The target is the STAS domain-containing protein from Thauera.

Target sequence: MSASIAEVFRPEGALTILGRVEPVLEEGRRRLAAGDVSIDLSALVEADSVVVAMLLDWQRAARRAGHRLEIRALPDGLQSLADLYGVDGLLAAAGEEAR

Starting binder: SEEEEGMVEFLTDALRIAIHQGNPEKIKQAAEKKVEVVKSMSPEAKELAKDDLRAFGPELEPYVEALN

The two are predicted to dock like this:
């Protein structure tokens, strides 16, 4: 790997269980299969707890591929839930270099 | 398939989280999506999904029945 900068994936719109999250989930999976990814959640206009399930899924995809995953700008309401489900280590602000 | 198994795992996580938060509409949506994916899967996958749904509580029984 010669690149030093992770690809940035910045989904827009709403990521809620009532919405269509599957295309965004699959795009994140595809990118993580291809390389290290920084997922920036700052462009979302709405997010609910399904985002934490998406982080879990993306973490699995990153581990399968041997690539790094970093999450930026997780909505504040989701941070304690991310901690509860063990994905807080992906968060750039919490994270220093996670293993 | 591997894609279906991955989607079921994701939806199981989504359902578990929705139940933890006590949000009826999110519980319903996650359960419905899980049933839709599992309906076309093996009998073993259906039985596992029914057991998972039963473990969450009796309010999910309609979704167990949908897999019969």
């Amino acid at each position: 790997m010669s690149a030093s900068i992770a690809e940035v994936f910045r989904p827009e719109g709403a990521l809620t269980i009532l919405g269509r999250v599957e295309p965004v989930l699959e795009e994140g999976r595809r990118r993580l299969a291809a390389g290290d990814v920084s997922i920036d959640l700052s462009a979302l206009v709405e997010a609910d707890s399904v985002v934490v399930a998406m982080l879990l899924d993306w973490q699995r995809a990153a581990r399968r591929a041997g690539h790094r995953l970093e999450i930026r700008a997780l909505p504040d309401g989701l941070q304690s839930l991310a901690d509860l489900y063990g994905v807080d280590g992906l968060l750039a602000a919490a994270g220093e270099e996670a293993r | 398939s591997e894609e279906e198994e991955g989607m079921v795992e994701f939806l199981t996580d989504a359902l578990r989280i929705a139940i933890h938060q006590g949000n009826p509409e999110k519980i319903k949506q996650a359960a419905e999506k899980k049933v839709e994916v599992v309906k076309s899967m093996s009998p073993e996958a259906k039985e596992l999904a029914k057991d998972d749904l039963r473990a969450f509580g009796p309010e999910l029984e309609p979704y167990v029945e949908a897999l019969n």

All structures and binding outcomes here come from computation, and none is a measurement.

## Mutant 1: A30→Y

Binder A30, in helix 2, only grazes target I17. If you make A30→Y, predicted binding goes down. The tyrosine packs against target I17 and V50 and hydrogen-bonds to S49 and the V50 backbone. However, binder E9, F10 and K26 lose packing on target R60, D57 and I17, respectively, suggesting that the ring displaces the binder.

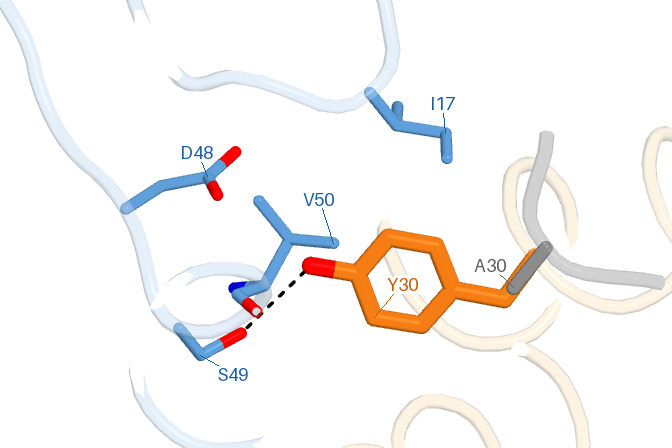
A30→Y near target I17, D48, S49 and V50, with the old side chain gray, the new one orange and target residues blue. Throughout, dashed lines are the polar contacts of just the one model drawn; the discussion ignores those that don't recur across predictions.

## Mutant 2: D13→E

Binder D13, in helix 1, rests against target A53 and L56 and forms a salt bridge with R60. Swap in D13→E and the modelled binder ends up far weaker. No reliable bound structure emerges, so the new contacts are unknown. The charge is unchanged, which points to side-chain length as a possible cause.

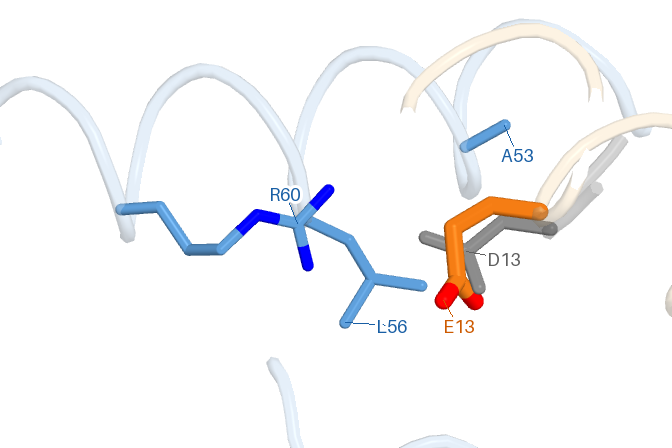
D13→E with target A53, L56 and R60.

## Mutant 3: A14→R

Binder A14, in helix 1, lies just within reach of target I17, V50 and A53. The prediction for A14→R is looser binding than the best design so far. Arginine packs against target I17 and V50, but binder F10 loses target V50, K26 loses its packing on D48, and K33 loses its hydrogen bond to the I17 backbone. A long, charged side chain probably fits poorly in this tight, nonpolar spot.

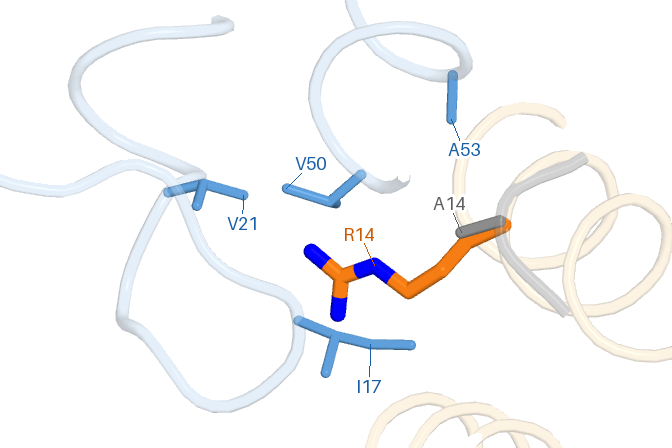
A14→R with target I17, V21, V50 and A53.

## Mutant 4: K26→H

Binder K26, in helix 2, lies against target loop residues I17 and D48 and makes a salt bridge with D48. With K26→H, predicted binding goes up. Histidine keeps both packing contacts without the salt bridge. Its compact ring may settle against the loops more readily than a flexible lysine, though the contacts alone do not explain the gain. This becomes the best design so far, and H26 carries forward.

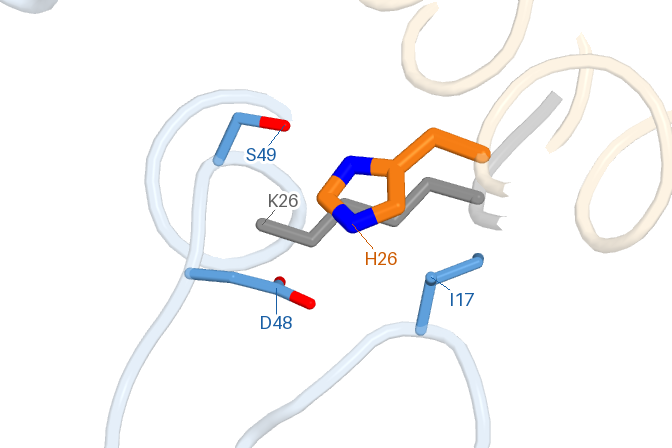
K26→H with target I17, D48 and S49.

## Mutant 5: F10→A

Binder F10, in helix 1, sits among target V21, L25, V50, A53, M54 and D57. Swap in F10→A and the binder is predicted to be far weaker. The mutant has no dependable bound arrangement. A methyl group presumably cannot fill the largely hydrophobic pocket that the phenyl ring occupies.

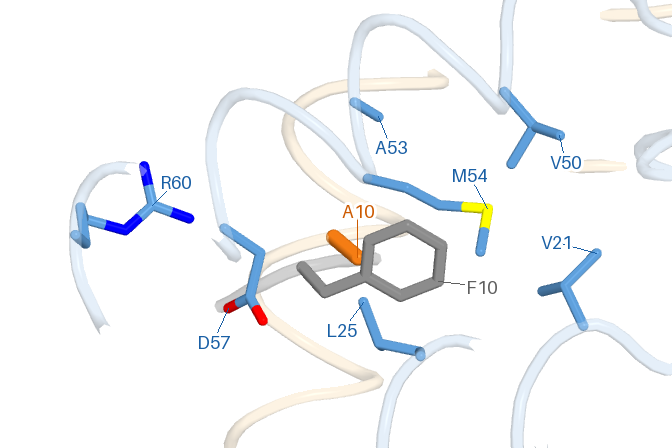
F10→A with target V21, L25, V50, A53, M54, D57 and R60.

## Mutant 6: F10→G

This mutation removes the binder side chain from the same pocket entirely. For F10→G, computed binding is far looser than in the best design so far. Again, the binder cannot be placed with confidence. Glycine may also destabilize helix 1, but the similar result with helix-friendly alanine suggests that losing the ring is enough.

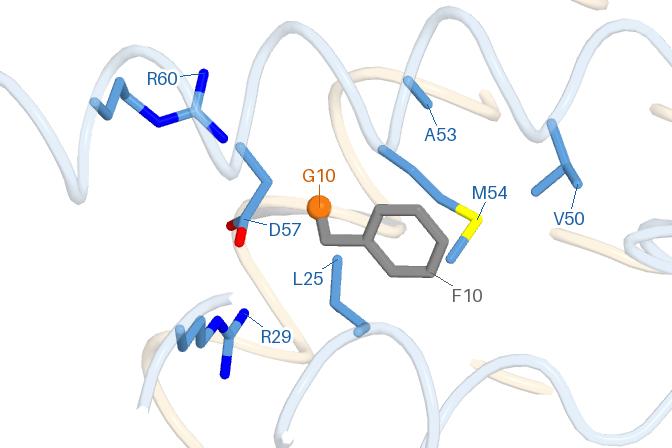
F10→G laid onto the earlier design's pose, with target L25, R29, V50, A53, M54, D57 and R60.

## Mutant 7: E9→Q

Binder E9, in helix 1, forms a salt bridge with target R60. If you make E9→Q, predicted binding stays about where it is. The neutral glutamine only brushes R60. The bridge appears dispensable, perhaps because binder D13 also pairs with that arginine. E9 stays.

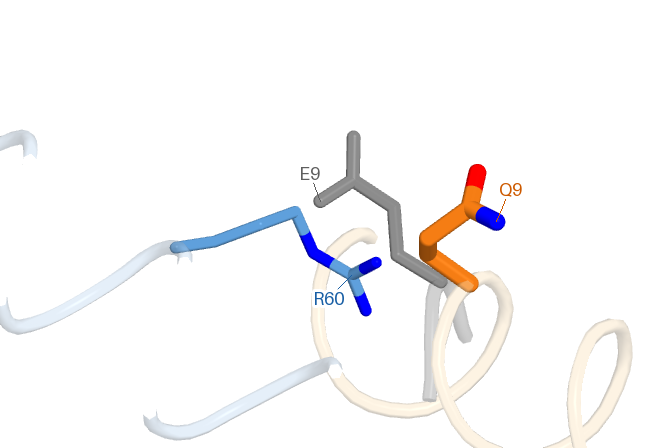
E9→Q with target R60.

## Mutant 8: H20→Y

Binder H20, in helix 1, makes marginal contact with target Y85. Swap in H20→Y and the modelled binder holds about as well as the best design so far. Tyrosine packs against target L81 and L84, a reasonable match for an aromatic ring, yet the added contact brings no clear benefit. H20 is retained.

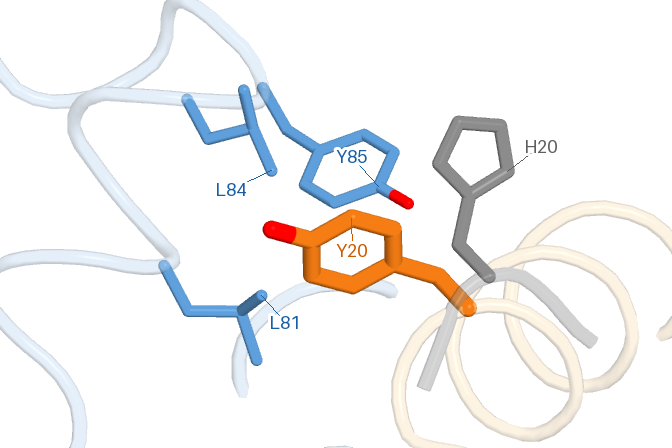
H20→Y with target L81, L84 and Y85.

## Mutant 9: D13→L

Binder D13 combines packing on target A53 and L56 with its salt bridge to R60. The expected result of D13→L is looser binding. Leucine lies against R60 but cannot pair with its charge, and it no longer packs on A53 or L56. Together with the glutamate result, this suggests that the site needs both a short side chain and a negative charge.

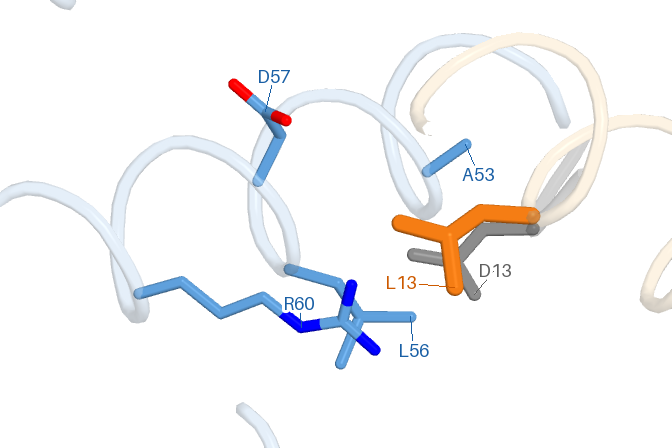
D13→L with target A53, L56, D57 and R60.

## Mutant 10: A14→G

The methyl group of binder A14 lightly touches target I17, V50 and A53. With A14→G, predicted binding goes down. Glycine keeps only a faint contact with A53. In helix 2, binder H26 comes away from target D48, and Q29 and A30 from target I17. The methyl may help seat both helices, and glycine may make helix 1 less stable.

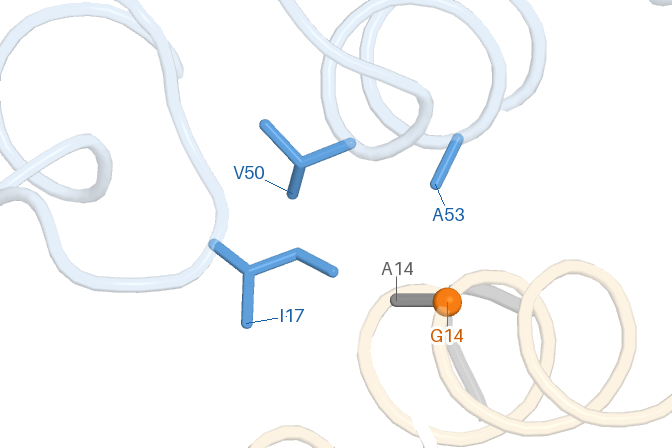
A14→G with target I17, V50 and A53.

## Mutant 11: A14→Y

Here an aromatic ring replaces binder A14 and its light contacts with target I17, V50 and A53. Swap in A14→Y and the computed binder ends up weaker. Tyrosine packs against all of these and S49. Meanwhile, binder D13 loses target A53, A30 loses target I17, and K33 loses its hydrogen bond to the I17 backbone. As with arginine, the bulk seems to push neighbors out of place.

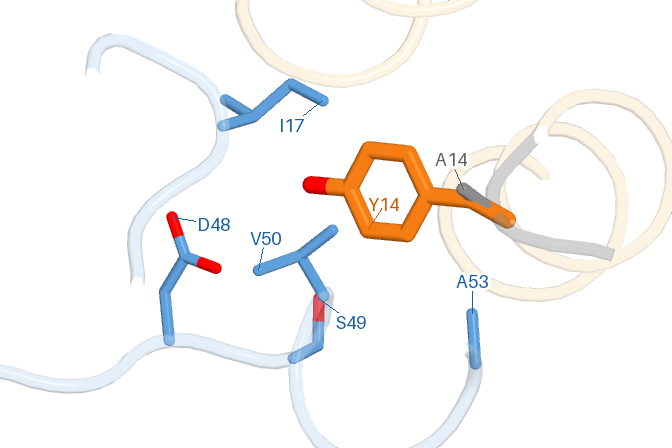
A14→Y with target I17, D48, S49, V50 and A53.

## Mutant 12: I17→P

The binder's own I17, in helix 1, nestles against target V52, A53, L81 and Y85. I17→P is predicted to bind far more loosely than the best design so far. Proline retains only L81 and Y85. Binder H26 also loses target I17 and D48, and A30 loses target I17. Proline lacks a backbone NH and probably distorts the helix, besides covering less of this hydrophobic patch.

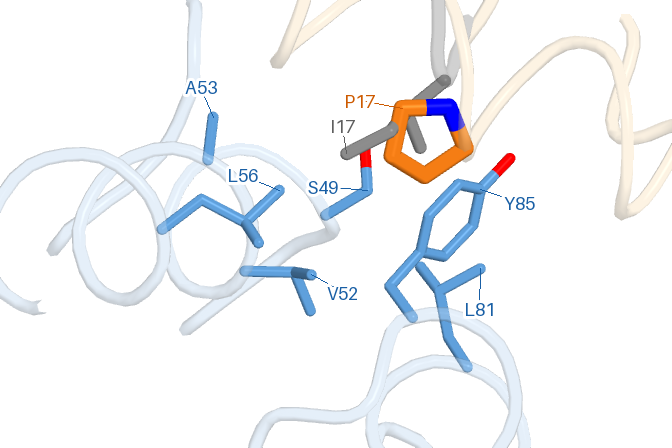
Binder I17→P with target S49, V52, A53, L56, L81 and Y85.

## Mutant 13: D13→E

This mutation returns, now in the binder carrying H26, where D13 still contacts target A53, L56 and R60. If you make D13→E here, predicted binding goes down. This time there is a structure to inspect: glutamate keeps A53 and L56 but loses the salt bridge to R60. The extra methylene likely carries the carboxylate out of position.

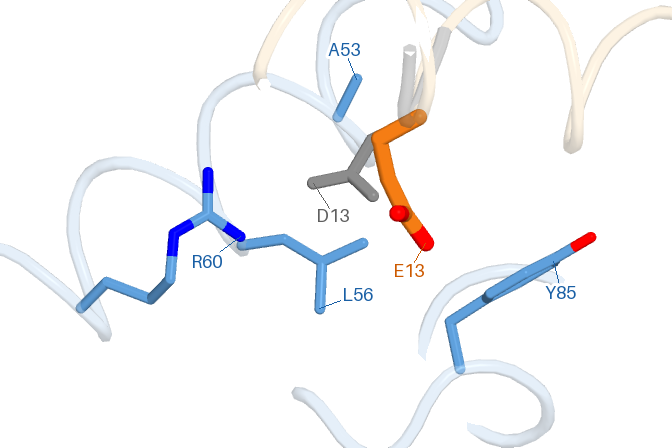
D13→E with target A53, L56, R60 and Y85.

## Mutant 14: E3→I

Binder E3, near the start of helix 1, scarcely reaches target R29. Swap in E3→I and predicted binding is much like that of the best design so far. Isoleucine skims target E26, and farther along the helix binder R16 gains packing on target Y85. This polar edge seems to offer a hydrophobic side chain little to bury against. The mutation is not kept.

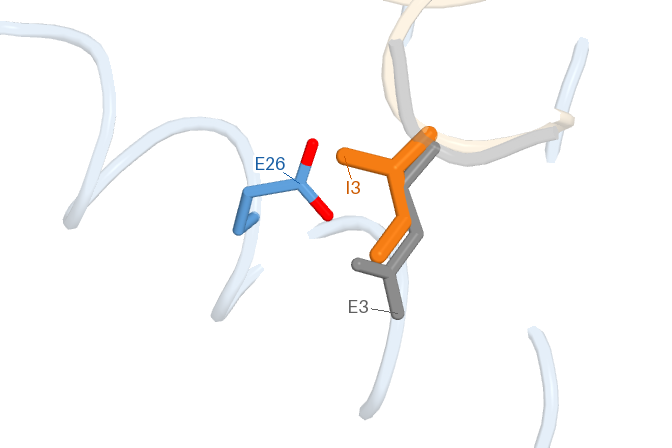
E3→I with target E26.

## Mutant 15: A30→G

In the best design so far, binder A30 packs against target I17. The prediction for A30→G is far looser binding. Glycine hardly reaches that isoleucine, and its flexibility may also weaken helix 2. Since tyrosine is unfavorable here too, the position seems to need a small side chain that supports the helix.

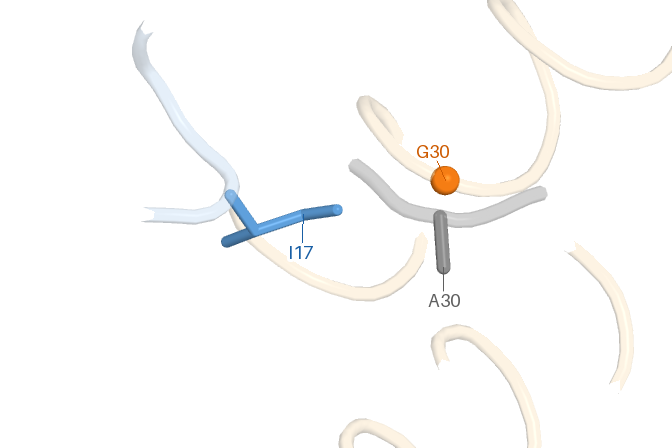
A30→G with target I17.

## Mutant 16: E3→S

Binder E3 has only its glancing contact with target R29. With E3→S, predicted binding goes up. Serine just brushes target E26 and R29, so the contacts do not explain the gain. Removing a negative charge near E26 cannot be the whole reason, because isoleucine does that too. A small polar residue may simply suit this end of the helix. S3 joins H26 in the best design so far.

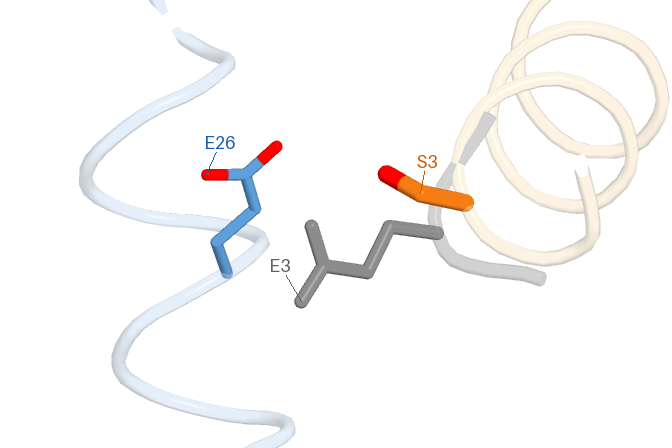
E3→S with target E26.

## Mutant 17: G6→R

Binder G6, in helix 1, hydrogen-bonds to target R29 through its backbone. Swap in G6→R and the modelled binder ends up about as strong as before. The backbone bond survives, the arginine packs against target R64, and binder F10 gains contact with target D57. Repulsion between the neighboring arginines may offset the extra packing. G6 stays.

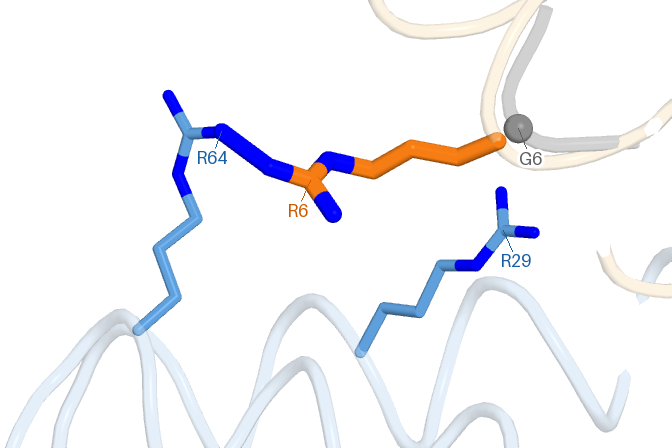
G6→R with target R29 and R64.

## Mutant 18: A14→V

Binder A14 again starts from slight contact with target I17, V50 and A53. A14→V is predicted to be on par with the best design so far. Valine packs against each of them, while binder A30 loses target I17 and K33 loses its salt bridge with target E22. A modest nonpolar side chain apparently fits, with gains and losses balancing. A14 is retained.

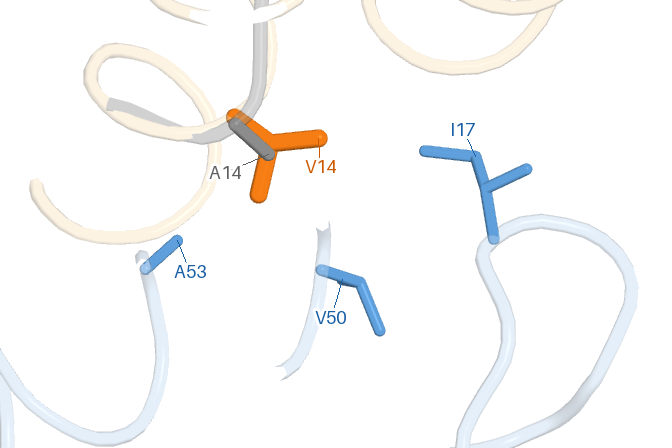
A14→V with target I17, V50 and A53.

## Mutant 19: E9→T

Binder E9 lies against target R60 and pairs with its charge. If you make E9→T, predicted binding stays put. The shorter, neutral threonine makes only passing contact with R60. As with glutamine, the result suggests that this salt bridge contributes little. E9 stays.

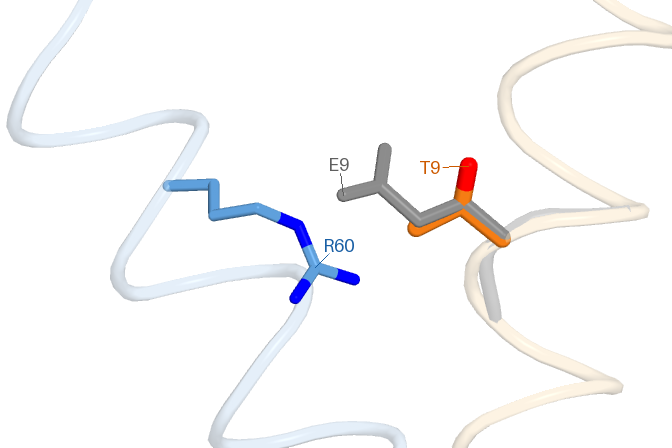
E9→T with target R60.

## The best design

The best design overall carries E3→S/K26→H. It is predicted to bind far better than the starting binder, and its interface is modelled with confidence.

Final binder: SESEEGMVEFLTDALRIAIHQGNPEHIKQAAEKKVEVVKSMSPEAKELAKDDLRAFGPELEPYVEALN

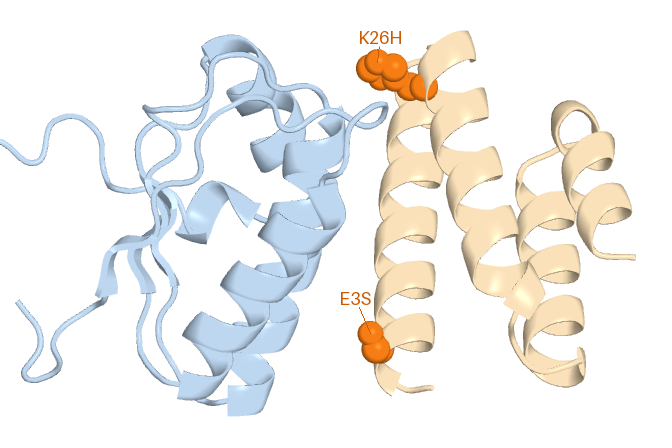
The whole final complex, with the target pale blue, the binder pale orange and the side chains that differ from the start as orange spheres.

## What this target wants

On binder helix 1, the predictions favor a large hydrophobic ring at position 10, filling the pocket of target V21, L25, V50, A53 and M54. They favor isoleucine over proline at 17, against target V52, A53, L81 and Y85. Position 13 does best with aspartate, whose length and charge appear to suit target R60. Position 14 needs a small nonpolar side chain, either alanine or valine.

On helix 2, they favor histidine over lysine at 26, against target I17 and D48, and alanine at 30, against target I17. Binder M7, Q21, Q29 and K33 also contact the target, but their preferences are untested. At the edge, serine is favored at 3, while positions 6, 9 and 20 tolerate the replacements tried.

The predictions argue against shrinking binder F10, putting proline at 17, replacing D13 with glutamate or leucine, and placing glycine or bulky residues at 14 or 30. Extra contacts at a mutated residue bring no predicted benefit in these mutants when its neighbors lose theirs.